# A helical minibinder on a Gonium pectorale 14-3-3 protein

The surface covered by this binder was a mostly helical patch of a 14-3-3 domain-containing protein from Gonium pectorale. Tyrosines, leucines and methionines formed a hydrophobic strip, with charged side chains along it and at both ends.

Target sequence: MKADCYRYLAEYKVDVAKQAAVNQALAAYTSAQEMANHLPTTNPVRLGLSLNFSVFWYSIMDEPLMACAVARSAYDQALGDLDTLNNDNYKDTAIIMMTLRNNLEQWISEMKGDDDANS

Starting binder, 92 residues: NISEELKEEYYELVEIAEELLKELPESEKVRFAELDVEIAIFLFKGAFKEGNTEDAKRALSKLRLYIQYLEAMLSGDEERVEEFSAEIRRLQ

Folding the sequences together gives this model.
Amino acid sequence: MKADCYRYLAEYKVDVAKQAAVNQALAAYTSAQEMANHLPTTNPVRLGLSLNFSVFWYSIMDEPLMACAVARSAYDQALGDLDTLNNDNYKDTAIIMMTLRNNLEQWISEMKGDDDANS
Amino acid sequence: NISEELKEEYYELVEIAEELLKELPESEKVRFAELDVEIAIFLFKGAFKEGNTEDAKRALSKLRLYIQYLEAMLSGDEERVEEFSAEIRRLQ
């Protein structure tokens, strides 16, 4: 919640105020991620935070490598734990994981251009 | 609630998907297809635990589509690869 508010402000502000909002959003996302690490890797709140943080890296920070690293780390950790958790929210978990996977594919393609390596 | 027929189909489809993934050379498309297969497996297991037959059938339908995609890649049929890729995106 708080981190998303700062992201919204950064998207609509220009110049110095935007830099301050971006720095506050980065600090808020980092703090939220540290708190979320106490949740299971498959928890939809944890995965959703990682998704939003990865989008922040890609869209606001213009750091596609960091965005991919955040998304891939969250995805790989959750994938490794799928067999070991009660999953009352398995549909939400799956939806967020599919979004992370789709974002990764799109971002990798954009970094390499349209791909002839698609064979 | 999950019928023995659905469970038997699941095991058969998982075995087919795993065999296809072993035969395909490494690529970004194969890696993402492997992730898609793992998610379909996860969805089936969740539906099985809940006894939700409709969700189990949907997970199997996804798994069948992913297998067709992997088969098209293994055969080198680029046109069918594009067709299945588009169908997979429409599932979103």
């Amino acid at each position: 919640m708080k981190a998303d508010c700062y992201r919204y402000l950064a998207e609509y502000k220009v110049d110095v105020a935007k830099q301050a909002a971006v720095n506050q959003a980065l600090a808020a996302y980092t703090s939220a991620q540290e708190m979320a690490n106490h949740l299971p890797t498959t928890n939809p709140v944890r995965l959703g935070l990682s998704l939003n943080f990865s989008v922040f890296w890609y869209s606001i920070m213009d750091e596609p490598l960091m965005a991919c690293a955040v998304a891939r780390s969250a995805y790989d950790q959750a994938l490794g734990d799928l067999d070991t958790l009660n999953n009352d929210n398995y549909k939400d978990t799956a939806i967020i994981m599919m979004t992370l996977r789709n974002n990764l594919e799109q971002w990798i393609s954009e970094m390499k251009g349209d791909d002839d390596a698609n064979s | 609630n999950i019928s023995e027929e659905l469970k038997e189909e699941y095991y058969e489809l998982v075995e087919i998907a795993e065999e296809l993934l072993k035969e395909l050379p490494e690529s970004e498309k194969v890696r993402f297809a492997e992730l898609d297969v793992e998610i379909a497996i996860f969805l089936f297991k969740g539906a099985f635990k809940e006894g939700n037959t409709e969700d189990a059938k949907r997970a199997l339908s996804k798994l069948r589509l992913y297998i067709q995609y992997l088969e098209a890649m293994l055969s080198g049929d680029e046109e069918r690869v594009e067709e299945f890729s588009a169908e997979i995106r429409r599932l979103q």

All structures and changes in binding described here were computed, and none was measured.

The binder's second helix made most of the starting interface. Its Phe32 lay against target Arg101, Leu104, Glu105 and Ile108, and its Asp36 formed a salt bridge with that same arginine. Binder Leu35 and Ile39 covered the middle of the strip, while Phe42 and Leu43 reached target Tyr90 and Ala94. A script chose the mutations, and each variant was built on and compared with the best design so far, called the working design.

## 1. A47W

A47W was predicted to destabilize the complex severely. Binder Ala47, on helix 2, had only grazed target Tyr90, and with tryptophan there the binder could not be placed reliably. The indole may have been hard to accommodate, although the slight original contact explained little.

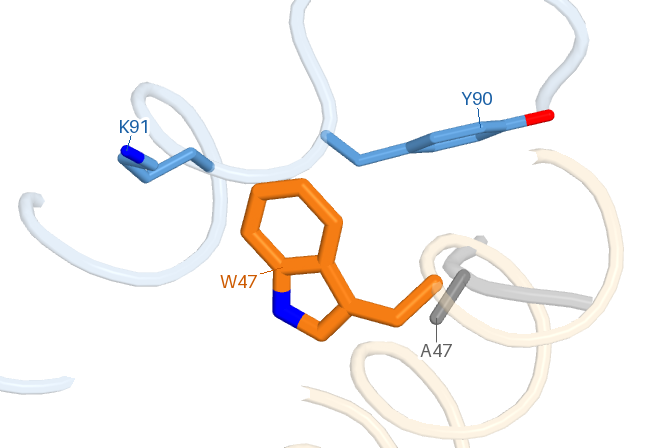
A47W beside target Tyr90 and Lys91, with the old side chain in gray, the new one in orange and target residues in blue. Here and below, any dashes link polar atoms that lie close in one sampled model; only those that persist from model to model count as bonds in the text.

## 2. K29E/L43I/K62R

K29E/L43I/K62R performed about as well as the working design in silico and was not kept. Binder position 29 made no lasting target contact with either charge. Isoleucine at 43 met target Tyr90 and Ala94 as leucine had, and the new arginine on helix 3 only brushed target Met98, so the interface was much as before.

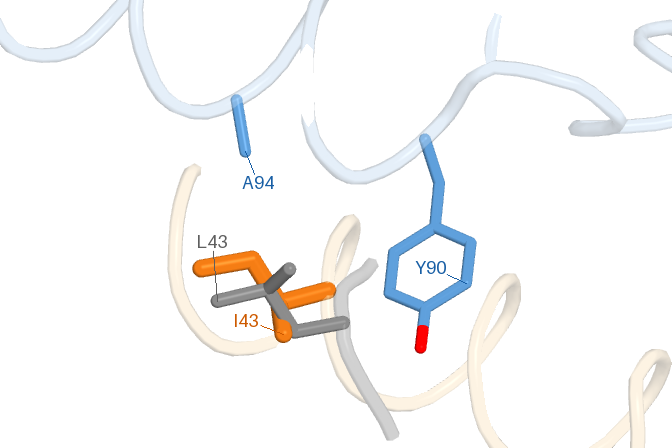
L43I with target Tyr90 and Ala94.

## 3. L43I/A47G/Q92N

Predicted stability hardly moved with L43I/A47G/Q92N, and the variant was set aside. Binder Ile43 held target Ala94 but lost Tyr90, which binder Asp55 now leaned against and Gly47 still skimmed. At the binder's C terminus, the shorter amide traded a hydrogen bond to target Asn102 for packing against Met98. These small gains and losses may have cancelled.

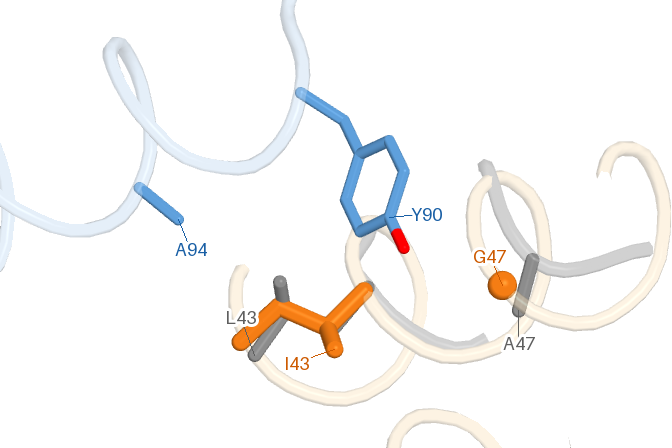
L43I/A47G with target Tyr90 and Ala94.

## 4. D36E

D36E underperformed badly in silico. Binder Asp36 had been paired with target Arg101, and the glutamate variant had no dependable binding mode. Since the charge was unchanged, geometry was the likely cause: one more methylene could carry the carboxylate past the position that suited the arginine.

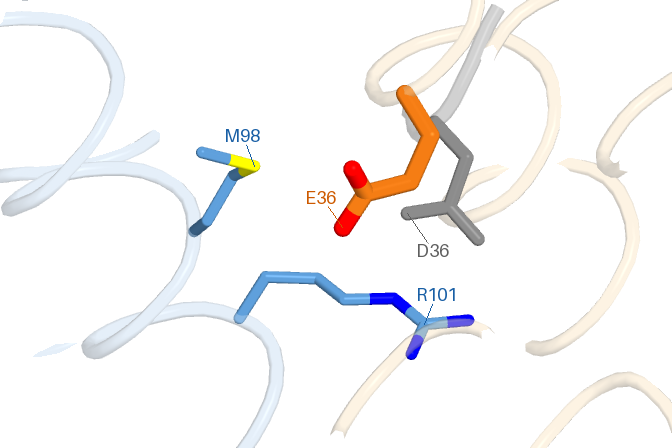
D36E with target Met98 and Arg101.

## 5. F42Y

F42Y was predicted to stabilize the complex and entered the working design. The binder's ring stayed against target Leu82, Tyr90 and Thr93, gave up Ala94, and gained a hydrogen bond to target Asn87. A hydroxyl plausibly suited this spot, where the hydrophobic strip met a polar edge. Binder Arg31 also acquired a salt bridge with target Asp76, so the benefit may not have been wholly local.

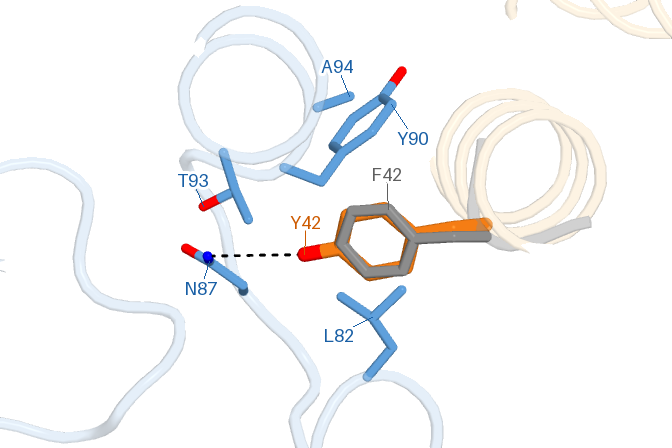
F42Y among target Leu82, Asn87, Tyr90, Thr93 and Ala94.

## 6. F32Y

With F32Y, the prediction was a strongly destabilized complex. Binder Phe32 had rested on target Arg101, Leu104, Glu105 and Ile108, whereas tyrosine retained only Arg101. This site, built from aliphatic side chains and probably the carbon stems of charged ones, seemed unable to take a hydroxyl without displacing the ring.

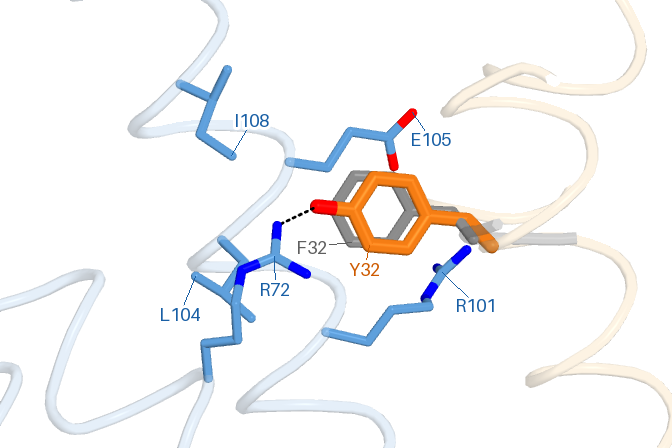
F32Y with target Arg72, Arg101, Leu104, Glu105 and Ile108.

## 7. N52E

N52E left predicted stability essentially unchanged and was not carried forward. Asn52, in a binder loop, had scarcely reached target Lys91. Glutamate formed a salt bridge with that lysine and a hydrogen bond to target Tyr90, but binder Glu50 lost its own bond to the tyrosine. One carboxylate apparently replaced another, and exposed salt bridges often add little because water competes for both charges.

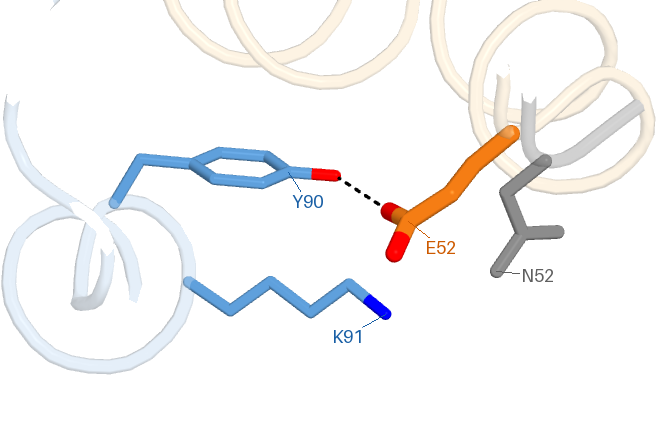
N52E with target Tyr90 and Lys91.

## 8. E28D/L35R/D36M

E28D/L35R/D36M underperformed the working design by a wide margin in silico. By this stage binder Glu28 had been paired with target Arg72, Leu35 had lain on target Tyr75, and Asp36 had held target Arg101. The variant yielded no trustworthy arrangement of the two chains. Losing the aspartate was a plausible cause, but so was putting a charge in the hydrophobic middle.

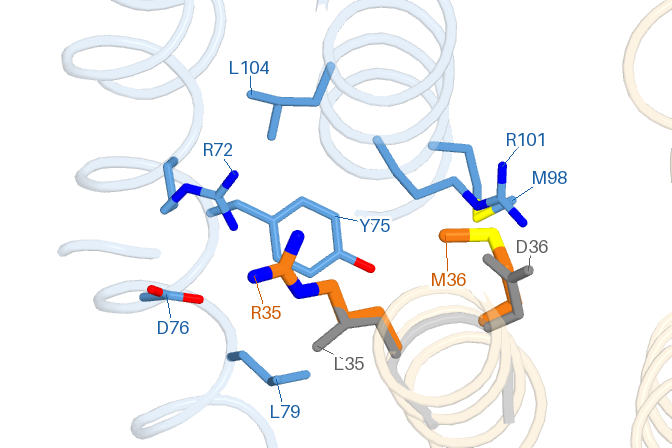
L35R/D36M laid onto the earlier design's pose, near target Tyr75, Asp76, Leu79 and Arg101.

## 9. K62R

K62R outperformed the working design in silico and was adopted. Lys62, on binder helix 3, had lacked a consistent partner, whereas arginine lay against target Met98, perhaps helped by its longer reach and flat guanidinium group. In variant 2 the same mutation had come with only a glancing contact and no net gain. The accompanying mutations there, or the absence of binder Tyr42, might account for the difference.

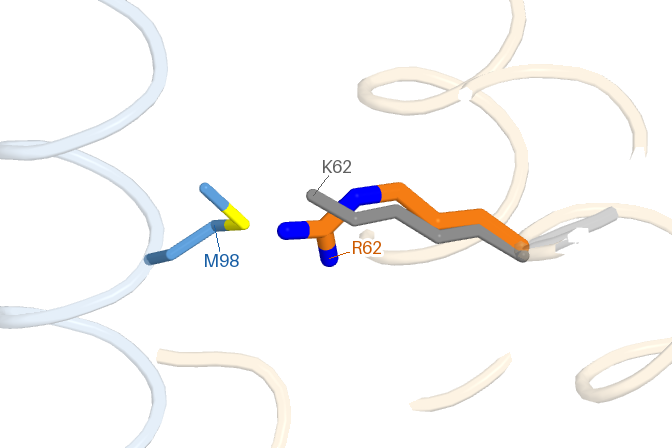
K62R with target Met98.

## 10. F32V/D36S/R62A

F32V/D36S/R62A was predicted to destabilize the complex greatly, and the binder's position became uncertain. The mutations removed the ring that covered target Leu104 and Ile108, the charge that paired with target Arg101, and the side chain that reached target Met98. Smaller residues presumably could not span those gaps, though the share of each was unresolved.

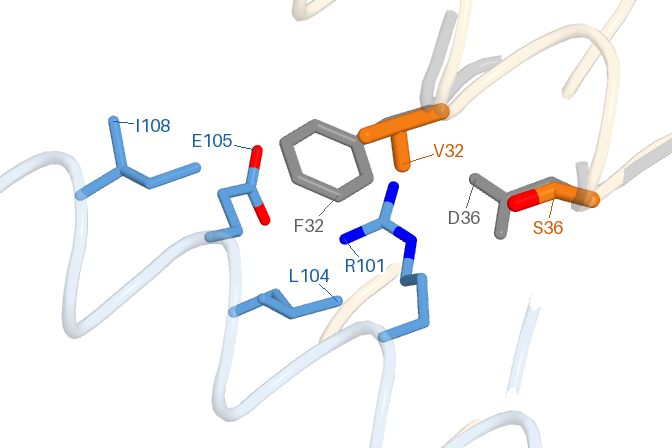
F32V/D36S laid onto the earlier design's pose, with target Arg101, Leu104, Glu105 and Ile108.

## 11. L35K

In silico, L35K fell far short of the working design. Like the binder's leucine, lysine lay along target Tyr75 and Leu79, and it added a salt bridge with target Asp76. Binder Ile39 gained contact with target Tyr75, but binder Arg31 lost its bridge to the aspartate. The new ion pair thus only replaced an old one, probably at the cost of partly burying a charge.

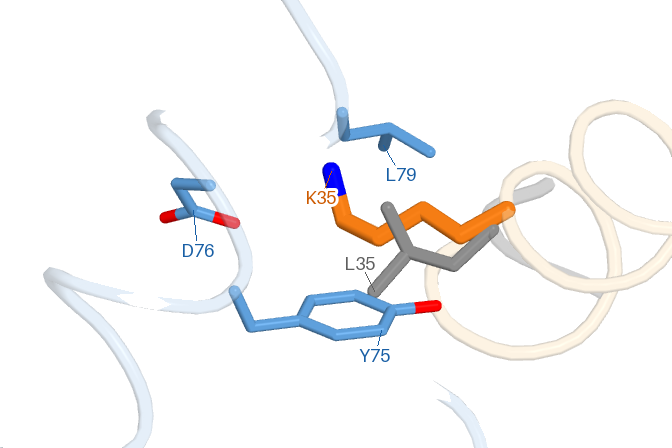
L35K with target Tyr75, Asp76 and Leu79.

## 12. A47F

A47F came out roughly level with the working design in silico and was dropped. The new residue packed against target Tyr90 and Lys91, and both it and binder Gly46 made backbone hydrogen bonds to that tyrosine. Binder Tyr42 also reached target Asp83 and Thr84. Possibly offsetting this, binder Asp55 lost its salt bridge with target Lys91, and binder Arg62 left target Met98. A phenyl ring evidently fitted, suggesting that tryptophan's trouble lay in its greater size or different shape.

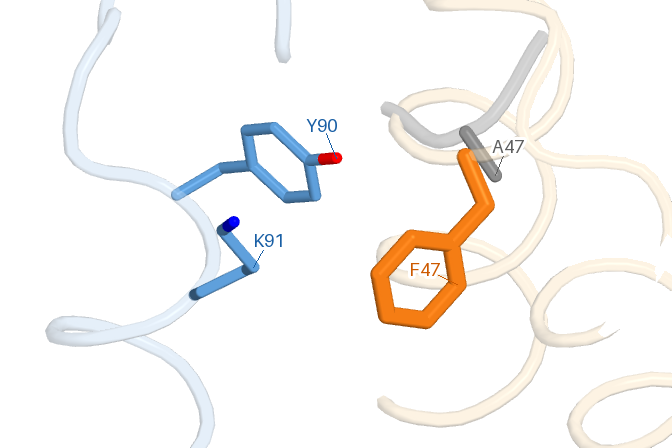
A47F with target Tyr90 and Lys91.

## 13. E28F/R31I/D36K

A large destabilization was predicted for E28F/R31I/D36K. Binder Glu28, Arg31 and Asp36 had formed salt bridges with target Arg72, Asp76 and Arg101, respectively, and without them no convincing complex emerged. Lysine at 36 would also face a like charge, a likely penalty that this variant did not isolate.

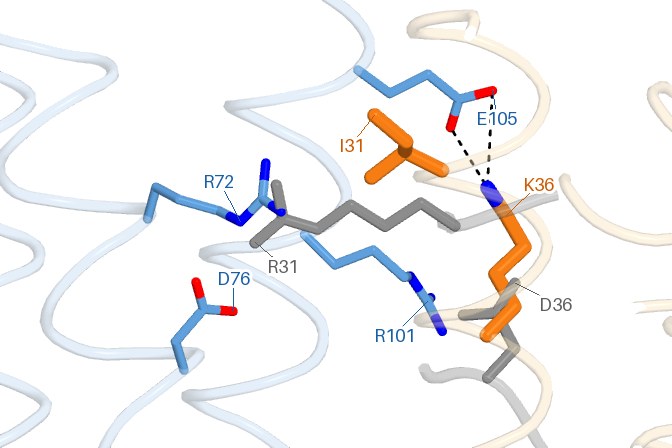
R31I/D36K with target Arg72, Asp76, Arg101 and Glu105.

## 14. R31Y/L35M/Y42L

R31Y/L35M/Y42L was predicted to stabilize the complex and became the working design. Binder Arg31 had bridged to target Asp76 but sat close to the positive target Arg72. Tyrosine instead packed against Arg72 and hydrogen-bonded to it, presumably relieving repulsion. Binder Met35 kept target Tyr75, added a backbone hydrogen bond to it, and exchanged target Leu79 for Arg101. Binder Leu42 touched target Leu82 and Ala94, giving up Tyr90, Thr93 and the bond to Asn87.

Neighbouring contacts shifted too. Binder Glu28 switched from target Arg72 to Lys112, and binder Glu38 and Ile39 engaged target Tyr75. Ile39 left target Met97, and binder Glu50 lost its hydrogen bond to target Tyr90. No single mutation could be credited with the gain.

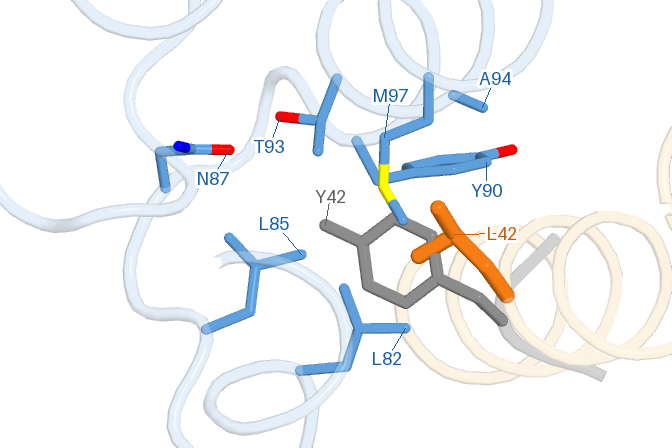
Y42L among target Leu82, Asn87, Tyr90, Thr93 and Ala94.

## 15. A47G

A47G made no appreciable difference in silico, so alanine stayed. Binder Ala47 had by now formed a backbone hydrogen bond to target Tyr90, which glycine reduced to a faint touch. New packing by binder Ile39, Leu42 and Asp55, against target Met97, Thr93 and Tyr90 respectively, may have compensated.

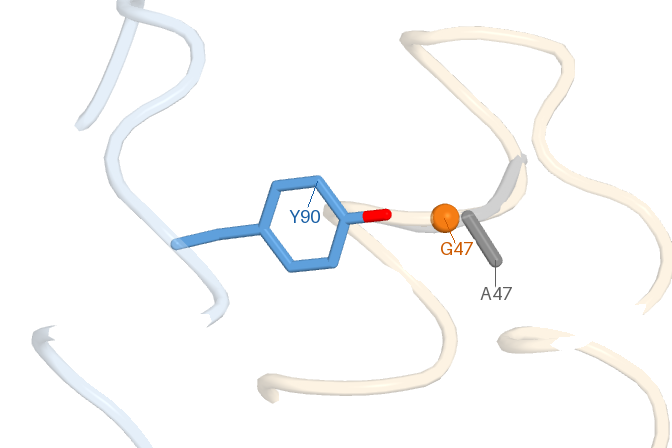
A47G with target Tyr90.

## 16. D36N

D36N was predicted to destabilize the complex sharply. The binder's asparagine still lay against target Arg101, but a hydrogen bond replaced the salt bridge. Because asparagine is nearly the same size as aspartate, this was the clearest sign that the negative charge itself mattered.

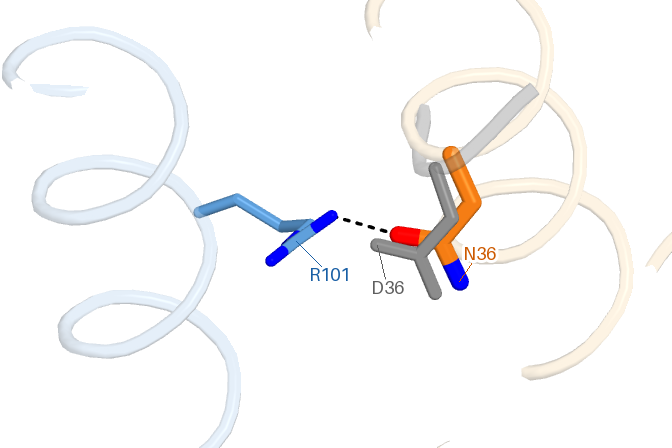
D36N with target Arg101.

## 17. M35E/I39Y/E50W

M35E/I39Y/E50W heavily underperformed in silico, with no well-defined placement on the target. Binder Met35 had covered target Tyr75 and Arg101, Ile39 had met target Tyr75 and Met98, and Glu50 had rested on target Tyr90. A carboxylate on the hydrophobic strip or crowding by either new ring could have been responsible.

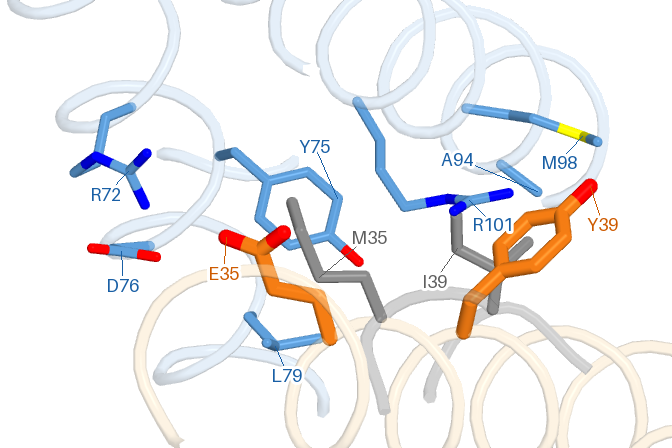
M35E/I39Y near target Tyr75, Leu79, Met98 and Arg101.

## The final design and what the target favors

The best design was variant 14, which far outperformed the start in silico and had a confidently predicted interface. It differed from the start by R31Y/L35M/F42L/K62R.

Final sequence: NISEELKEEYYELVEIAEELLKELPESEKVYFAEMDVEIAILLFKGAFKEGNTEDAKRALSRLRLYIQYLEAMLSGDEERVEEFSAEIRRLQ

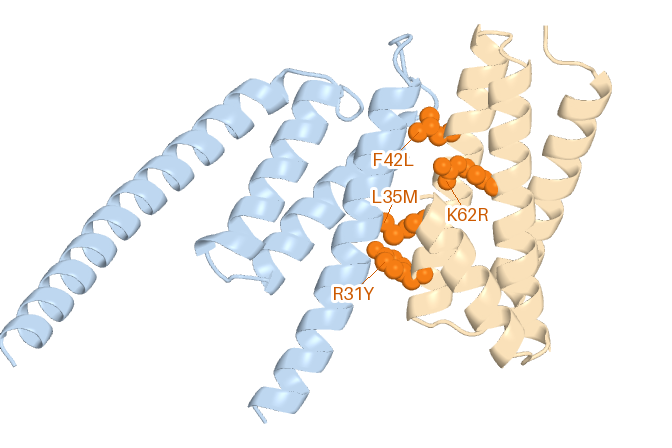
The whole final complex, with the target in pale blue, the binder in pale orange and side chains that differ from the start as orange spheres.

The predictions favored an interface carried by binder helix 2, with phenylalanine at 32 and aspartate at 36 meeting around target Arg101. Adding a hydroxyl to that ring, or lengthening or neutralizing that acid, was each enough for a large predicted loss. In the middle, the best design had hydrophobic residues at binder positions 35 and 39, over target Tyr75 and Met98, and every variant with a charge at 35 fared much worse.

Binder position 42 preferred tyrosine to phenylalanine, while leucine served there in combination with Tyr31 and Met35. Position 43 accepted leucine or isoleucine. Arginine at 62 helped in one setting, though its contact with target Met98 was not part of the final interface. Salt bridges from binder Glu28, Lys45 and Asp55 to target Lys112, Asp83 and Lys91 lined the edges, but extra contacts from binder positions 47 and 52 brought no net gain. Overall, the predictions favored preserving binder Phe32 and Asp36, keeping 35 uncharged, covering the strip with hydrophobic side chains at 39, 42 and 43, and avoiding tryptophan at 47.